# Interface changes in a nanobody against an iron-molybdenum cofactor biosynthesis protein

The starting design is a 112-residue nanobody (VHH) modelled against a strand edge and the neighbouring loops and helix of its target, a dinitrogenase iron-molybdenum cofactor biosynthesis protein from Methanomicrobiales. All structures and effects here are computed predictions, and none is confirmed by experiment.

Target sequence, possibly a single domain: MRICITSKGTDPQDPVEERFGRSPYFLIIDQKTGKWTAVTNPVAADVGGVGPRAAQLLVDNDVSVVITGNVGGNARTALESAGIDVFLVREAATAASAYELYQKGSLQPLF

Starting nanobody: EVQLVESGGGLVQAGGSLRLSCVASGITISDHSMAWYRQPPGNERDWVATIIDSDTYYADSVKGRFTVSRDNAKNTLYLQMNSLEPEDTATYYCWDVLNVIWGQGTLVTVSS

Predicted structure:
């Protein structure tokens, strides 16, 4: 299972980015291997439609779960339609610490 | 302050066995996803095995020959390596997924 955290940087110890569609990086953890992969979000600076397009990028990377600070309405619809679960992290924690909270069942789902 | 120290590497004949240890300090390994990786000479680190709670996962190249386990009382991660092949020659690293930290590595050399 591949889990994405929206991040301000490419290192799992970098801060979480609160915004989903405008996140500069997606940090993806492969739960099976424990491998972190950083993916640059090419739509982060675009003028519109960034949420659904970012959701498609996660589909293309086989992501099943997103951990982020907030998700706009169109992005939420895209993620739900793709079967991607969304969990909210409320503080600017690192990607690694957000993943730890998810593993412990401490994050709230978006619904 | 988190440290991972691997040991148990050495020279072994093909078909032989070794058990690697990774002693952790500054964390409780039962609370963390822990993995073994290896770096063959001149190559990148490759995933070998992962333990999450009681679940274990293995790379296809080692499945059936290697076993990852941990002893929570000793705060130690193990890799039992059986039926060793020359292709298993590498520096073996223990990996803490959450702290994003590697051990120093232990060299395993498998001779033909």
């Amino acid at each position: 299972m591949r889990i994405c955290i929206t991040s301000k940087g490419t290192d799992p110890q970098d801060p979480v980015e609160e915004r989903f569609g405008r996140s500069p990086y997606f940090l993806i953890i492969d739960q099976k291997t424990g491998k972190w992969t950083a993916v640059t979000n090419p739509v982060a600076a675009d003028v519109g439609g960034v949420g659904p397009r970012a959701a498609q990028l996660l589909v293309d990377n086989d992501v099943s779960v997103v951990i982020t600070g907030n998700v706009g309405g169109n992005a939420r619809t895209a993620l739900e339609s793709a079967g991607i679960d969304v969990f909210l992290v409320r503080e600017a924690a690192t990607a690694a610490s957000a993943y730890e909270l998810y593993q412990k069942g401490s994050l709230q789902p978006l619904f | 302050e988190v440290q991972l120290v691997e040991s148990g590497g050495g020279l072994v004949q093909a078909g032989g066995s070794l058990r690697l240890s990774c002693v952790a300090s500054g964390i409780t390994i039962s609370d963390h996803s822990m993995a073994w990786y290896r770096q063959p000479p001149g190559n990148e680190r490759d995933w070998v095995a992962t333990i999450i709670d009681s679940d274990t996962y293995y790379a296809d190249s080692v499945k059936g020959r290697f076993t990852v386990s941990r002893d929570n009382a000793k705060n130690t991660l193990y890799l039992q390596m059986n039926s060793l092949e020359p292709e298993d020659t590498a520096t073996y690293y223990c990996w803490d997924v959450l702290n994003v930290i590697w051990g120093q590595g232990t060299l395993v050399t498998v001779s033909s």

Numbering is sequential along each chain and follows no antibody scheme. In CDR3, binder W95 hydrogen-bonds to the backbone of target G34, while binder V97 rests on target I29 and G34 and makes a backbone hydrogen bond to target W36. Binder L98 lies against helical target residues Y99 and E100, and binder V100 against target loop residues P12 and Q13.

The framework and CDR2 cover the target's Q31–T33 loop. Binder Y37 and T50 hydrogen-bond to its backbone, and binder W47, T50, I52 and Y57 pack against it. In CDR1, binder S33 hydrogen-bonds to target Q103.

Each candidate carries changes to the binder and is compared with the baseline, the best design up to that point.

## 1. N99→S

N99→S in CDR3 is predicted to be neutral, so the baseline stays. Both side chains only graze target Q13, which suggests the amide contributes little. Binder V97 gains packing against target W36 and Y99, with no net benefit.

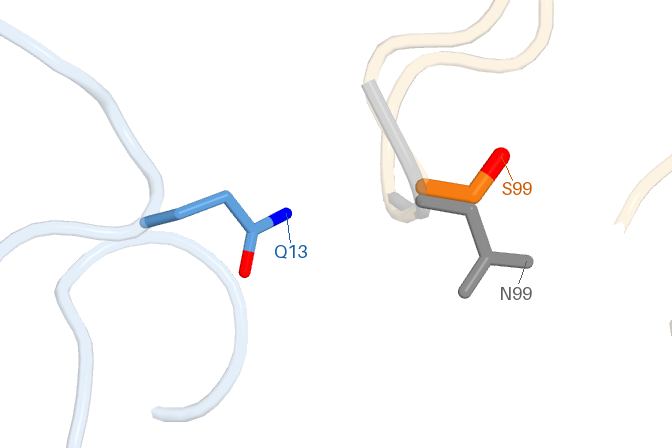
N99→S beside target Q13, with the old side chain in gray, the new one in orange and target residues in blue. Throughout, dashed lines are the polar contacts of just the one model drawn; the text counts only contacts that most of the models share.

## 2. L98→Y + V100→I

L98→Y + V100→I ranks far worse. The pair enlarges two CDR3 side chains, one facing target Y99 and E100, the other target P12 and Q13. No reliable pose emerges, and neither change can be blamed individually.

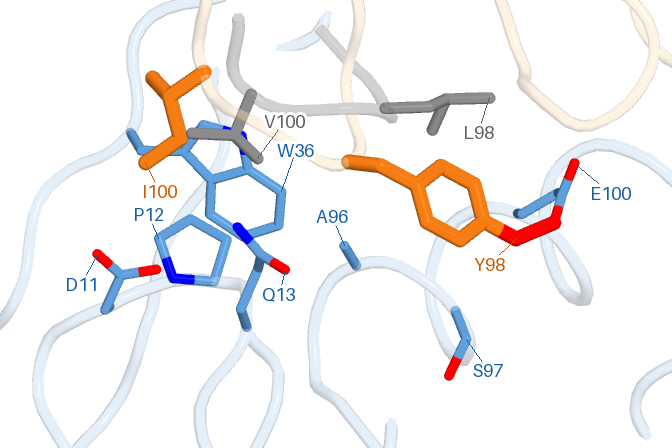
L98→Y + V100→I with target P12, Q13, W36 and E100.

## 3. L98→Y + V100→M

With L98→Y + V100→M, predicted binding is much weaker. Methionine is longer and more flexible than the valine that lay against target P12 and Q13, but the model again cannot place the binder with confidence. Either the tyrosine or added bulk at binder position 100 could be responsible.

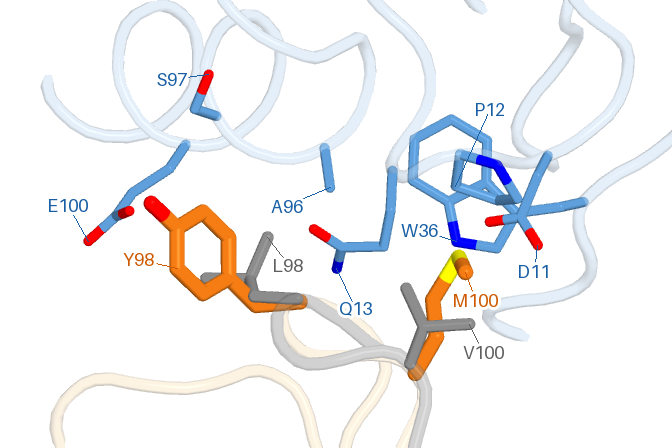
L98→Y + V100→M laid onto the baseline pose, near target P12, Q13 and E100.

## 4. V97→H + N99→V

V97→H + N99→V is predicted to be strongly deleterious and leaves the pose uncertain. A polar ring may fit poorly where valine meets target I29 and G34, although the accompanying change near target Q13 prevents a firm attribution.

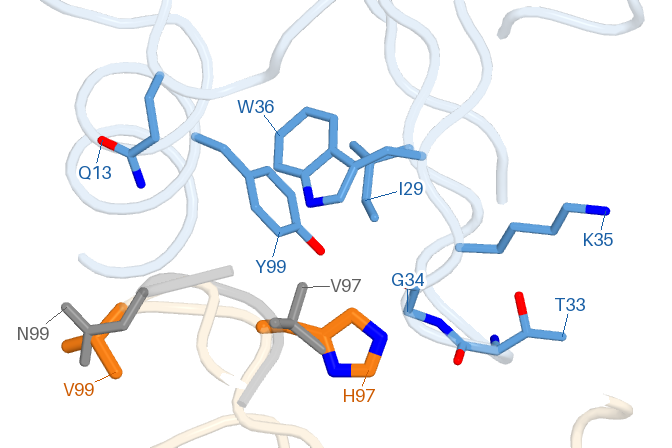
V97→H + N99→V superposed on the baseline pose, with target Q13, I29, G34 and W36.

## 5. S33→T + L98→N

S33→T + L98→N ranks worse. Binder T33 keeps the hydrogen bond to target Q103 and adds one to target Y99. Binder N98 also bonds to target Q103, but leucine's packing on target Y99 and E100 is gone. The added polar contacts apparently do not make up for that loss.

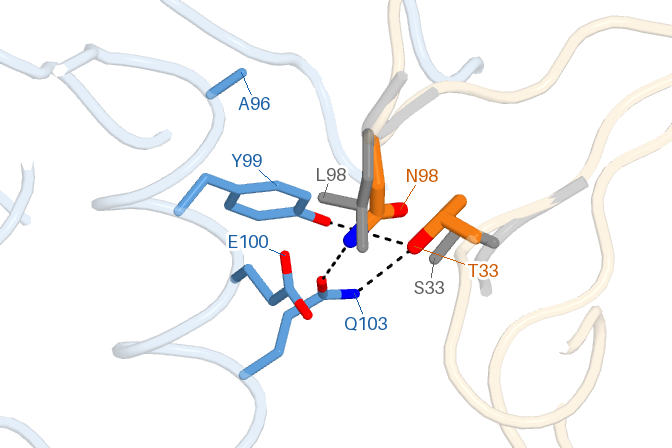
S33→T + L98→N with target A96, Y99, E100 and Q103.

## 6. L98→H + V100→L

L98→H + V100→L is predicted to bind much more weakly. It puts a polar ring at the position facing the target helix and a longer side chain at the one facing target P12. Without a dependable pose, the contacts cannot show which matters.

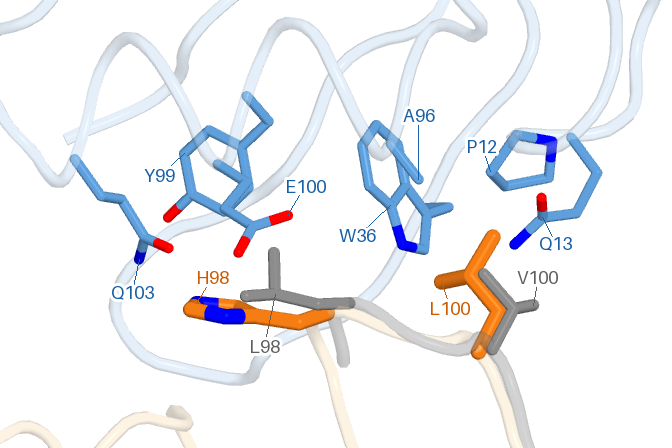
L98→H + V100→L laid onto the baseline pose, with target P12, Q13, Y99 and E100.

## 7. S33→D + L98→T

S33→D + L98→T is predicted to be highly damaging, and the binder's placement becomes unclear. Threonine offers less surface than leucine to target Y99 and E100. Aspartate replaces the hydroxyl that bonded to target Q103 with a negative charge. Either could contribute.

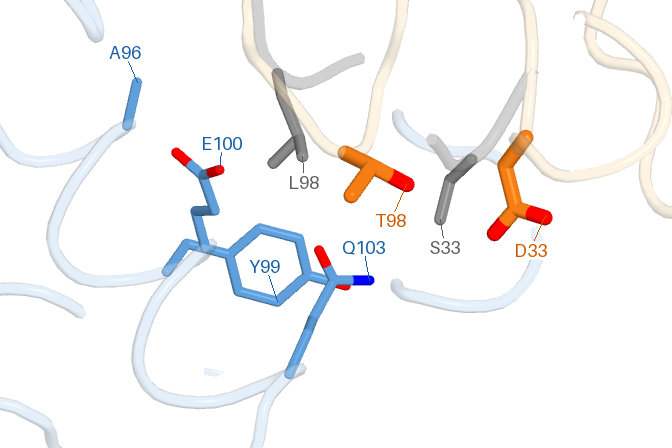
S33→D + L98→T beside target Y99, E100 and Q103.

## 8. I52→E + L98→D

I52→E + L98→D ranks far below the baseline and gives no trustworthy pose. Acids replace two hydrophobic side chains, one on target Q31 and one on the target helix. Lost packing and repulsion between binder D98 and target E100 are plausible causes.

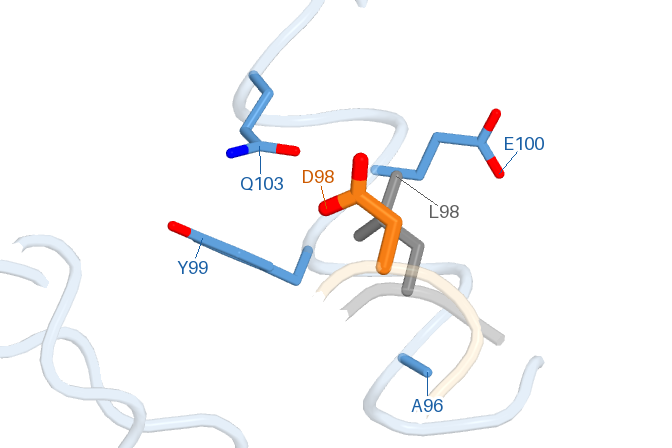
L98→D placed on the baseline pose, near target Y99, E100 and Q103.

## 9. Y57→D + N99→Q

Predicted binding is far weaker with Y57→D + N99→Q, and the docking is unresolved. Aspartate could in principle pair with target K32, but it removes the ring that packed against that lysine. This loss may matter more than lengthening the amide near target Q13, though the changes are not separated.

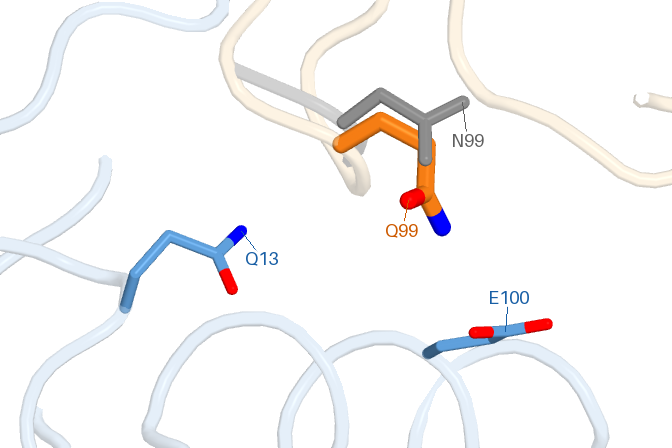
N99→Q with target Q13 and E100.

## 10. I52→L

I52→L in CDR2 is predicted to be tolerated, ranking about level with the baseline, which is retained. Leucine packs against target Q31 as its isomer did. The hydrogen bond from binder S33 to target Q103 disappears at no evident cost, suggesting it is dispensable.

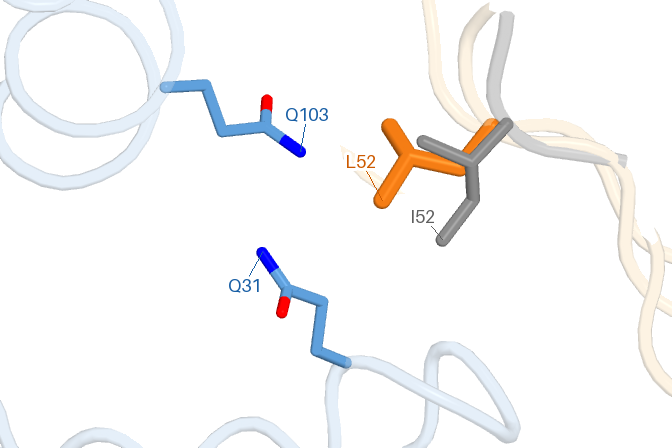
I52→L near target Q31 and Q103.

## 11. I52→Y + D53→G

I52→Y + D53→G is predicted to be beneficial and becomes the baseline. Whereas isoleucine touched target Q31, tyrosine packs against target Q103 and hydrogen-bonds to its backbone, contacts suited to a long ring tipped with a hydroxyl. Binder S33 loses its bond to that same residue.

Binder position 53 has no stable target contact before or after. Glycine could still help by relaxing CDR2 or removing a charge, so the gain belongs to the pair.

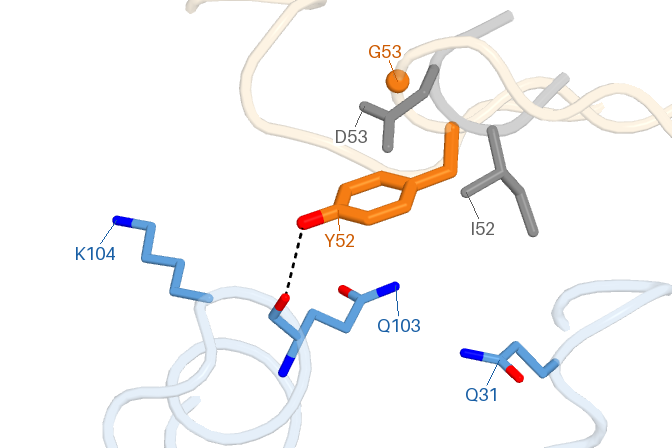
I52→Y + D53→G with target Q31, Q103 and K104.

## 12. Y57→I + V100→L

Y57→I + V100→L ranks far worse than the new baseline, with no credible pose. It removes the aromatic ring from target K32 and enlarges the side chain on target P12. Both positions have also been altered in earlier poorly ranked pairs, so either remains suspect.

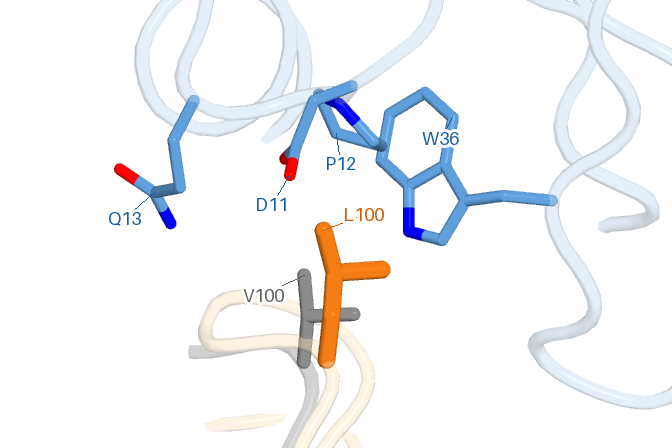
V100→L with target D11, P12, Q13 and W36.

## 13. L98→P

L98→P is predicted to be severely deleterious, and the pose is no longer well defined. In this baseline, binder L98 packs on target Y99 and E100 and makes a backbone hydrogen bond to target Q13. Proline has a shorter reach, lacks a backbone NH and restricts the loop, any of which could disrupt that arrangement.

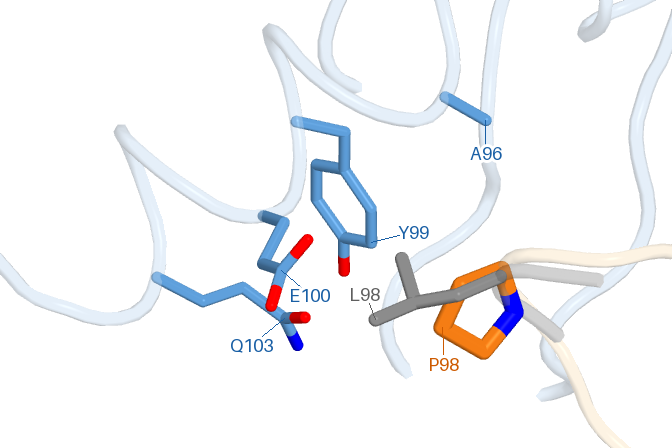
L98→P laid onto the baseline pose, with target A96, Y99, E100 and Q103.

## 14. L98→N

L98→N alone is predicted to bind far more weakly and also yields no firm placement. Asparagine is close to leucine in size but polar. Together with candidate 5, this suggests that binder position 98 needs nonpolar surface against the target helix.

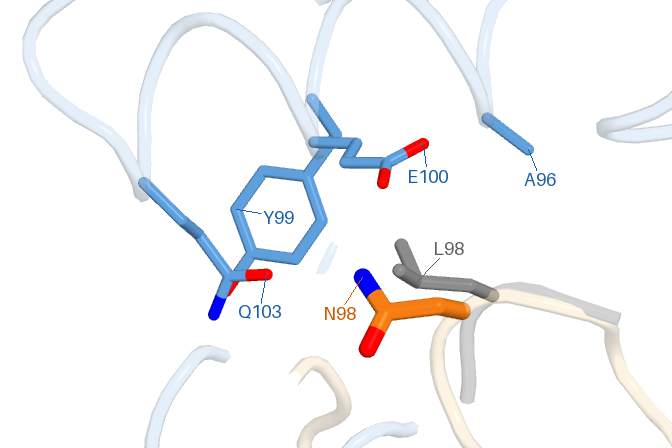
L98→N superposed on the baseline pose, beside target Y99, E100 and Q103.

## 15. L98→F

L98→F is predicted to be advantageous and is carried forward. Phenylalanine keeps the packing on target Y99 and E100 and extends it to target Q103, probably because its broad ring covers more of the helix.

Other contacts shift. The backbone bond to target Q13 passes from binder residue 98 to N99. Binder V97 gains target Y99 but loses its packing on target I29 and its backbone bond to target W36. Binder T50 stops packing on target K32.

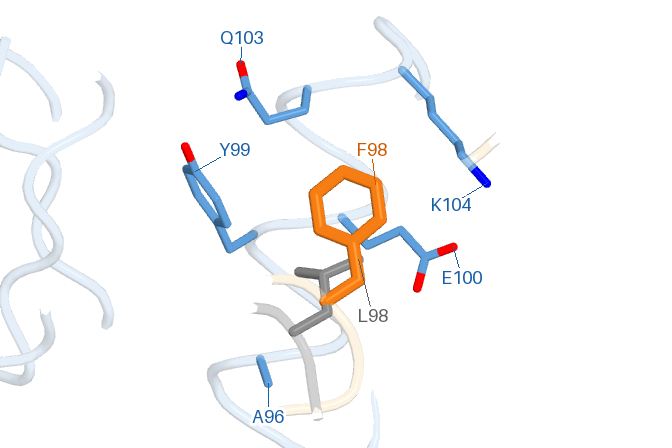
L98→F with target Y99, E100, Q103 and K104.

## 16. T50→S

T50→S is predicted to be neutral and is not adopted. Serine preserves the hydrogen bond to the backbone of target K32, so threonine's methyl group appears unnecessary. Binder V100 picks up contact with target Q13 without improving the rank.

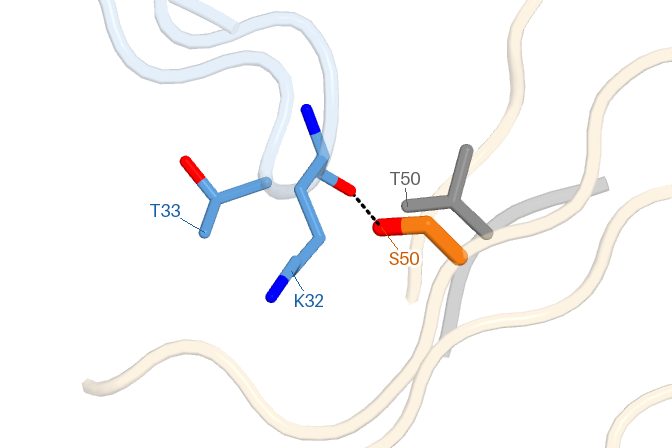
T50→S beside target K32 and T33.

## 17. F98→Y + N99→S

F98→Y + N99→S is predicted to bind more tightly and replaces the baseline. Tyrosine retains the packing on target Y99, E100 and Q103 and adds a hydrogen bond to Q103. Binder S99 keeps the backbone bond to target Q13. Binder V97 recovers its backbone bond to target W36, and binder V100 gains packing on target Q13.

The tyrosine hydroxyl is a plausible source of the gain, since N99→S was neutral in the starting design, but neither change is isolated here. The result also points to the V100 changes as the problem in candidates 2 and 3, although those had a different background.

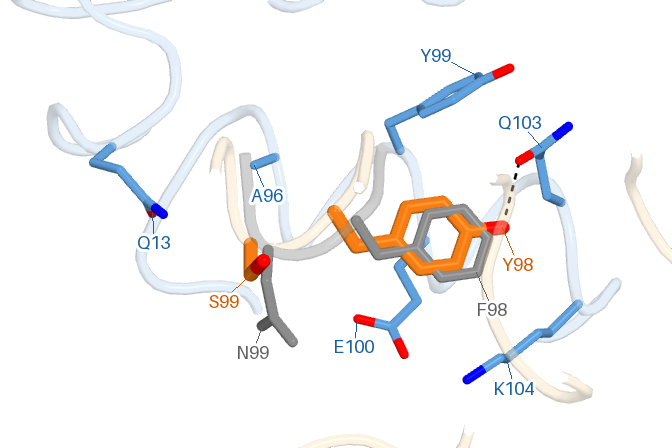
F98→Y + N99→S with target Q13, Y99, E100 and Q103.

## Final design and target preferences

Candidate 17 is the best design. It carries I52→Y + D53→G + L98→Y + N99→S, ranks far better than the start and has a confidently predicted interface.

Final nanobody: EVQLVESGGGLVQAGGSLRLSCVASGITISDHSMAWYRQPPGNERDWVATIYGSDTYYADSVKGRFTVSRDNAKNTLYLQMNSLEPEDTATYYCWDVYSVIWGQGTLVTVSS

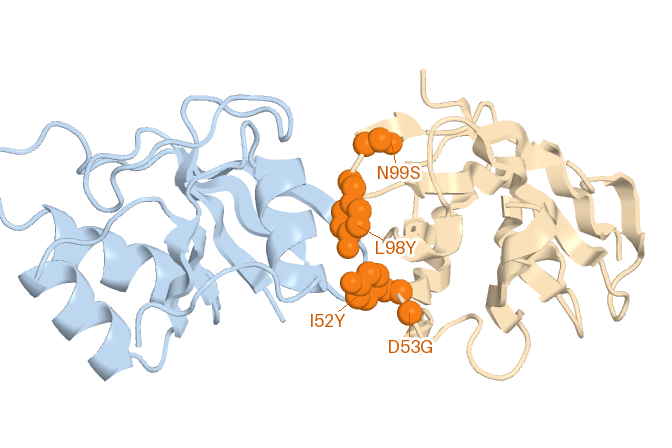
The final complex, with the target in pale blue, the binder in pale orange and side chains that differ from the start as orange spheres.

The predictions favor aromatic side chains against the target's Y99–Q103 helix. The clearest case is binder position 98, where phenylalanine alone improves on leucine. The best design has tyrosines at binder positions 52 and 98, both packing on and hydrogen-bonding to target Q103, alongside G53 and S99.

They also favor keeping the contacts along the target's K32–W36 stretch. Binder Y37, T50 and W95 bond to its backbone, W47 and Y57 cover target K32, and V97 fits against target I29, G34, W36 and Y99. Either small hydroxyl side chain, serine or threonine, serves at binder position 50, while position 99 contacts target Q13 through its backbone and accepts asparagine or serine.

The predictions disfavor proline and asparagine at binder position 98 and, on evidence from pairs only, aspartate, threonine and histidine there. With the same caveat, they favor leaving binder Y57 and V97 intact and avoiding anything larger than valine at binder position 100, against target P12 and Q13.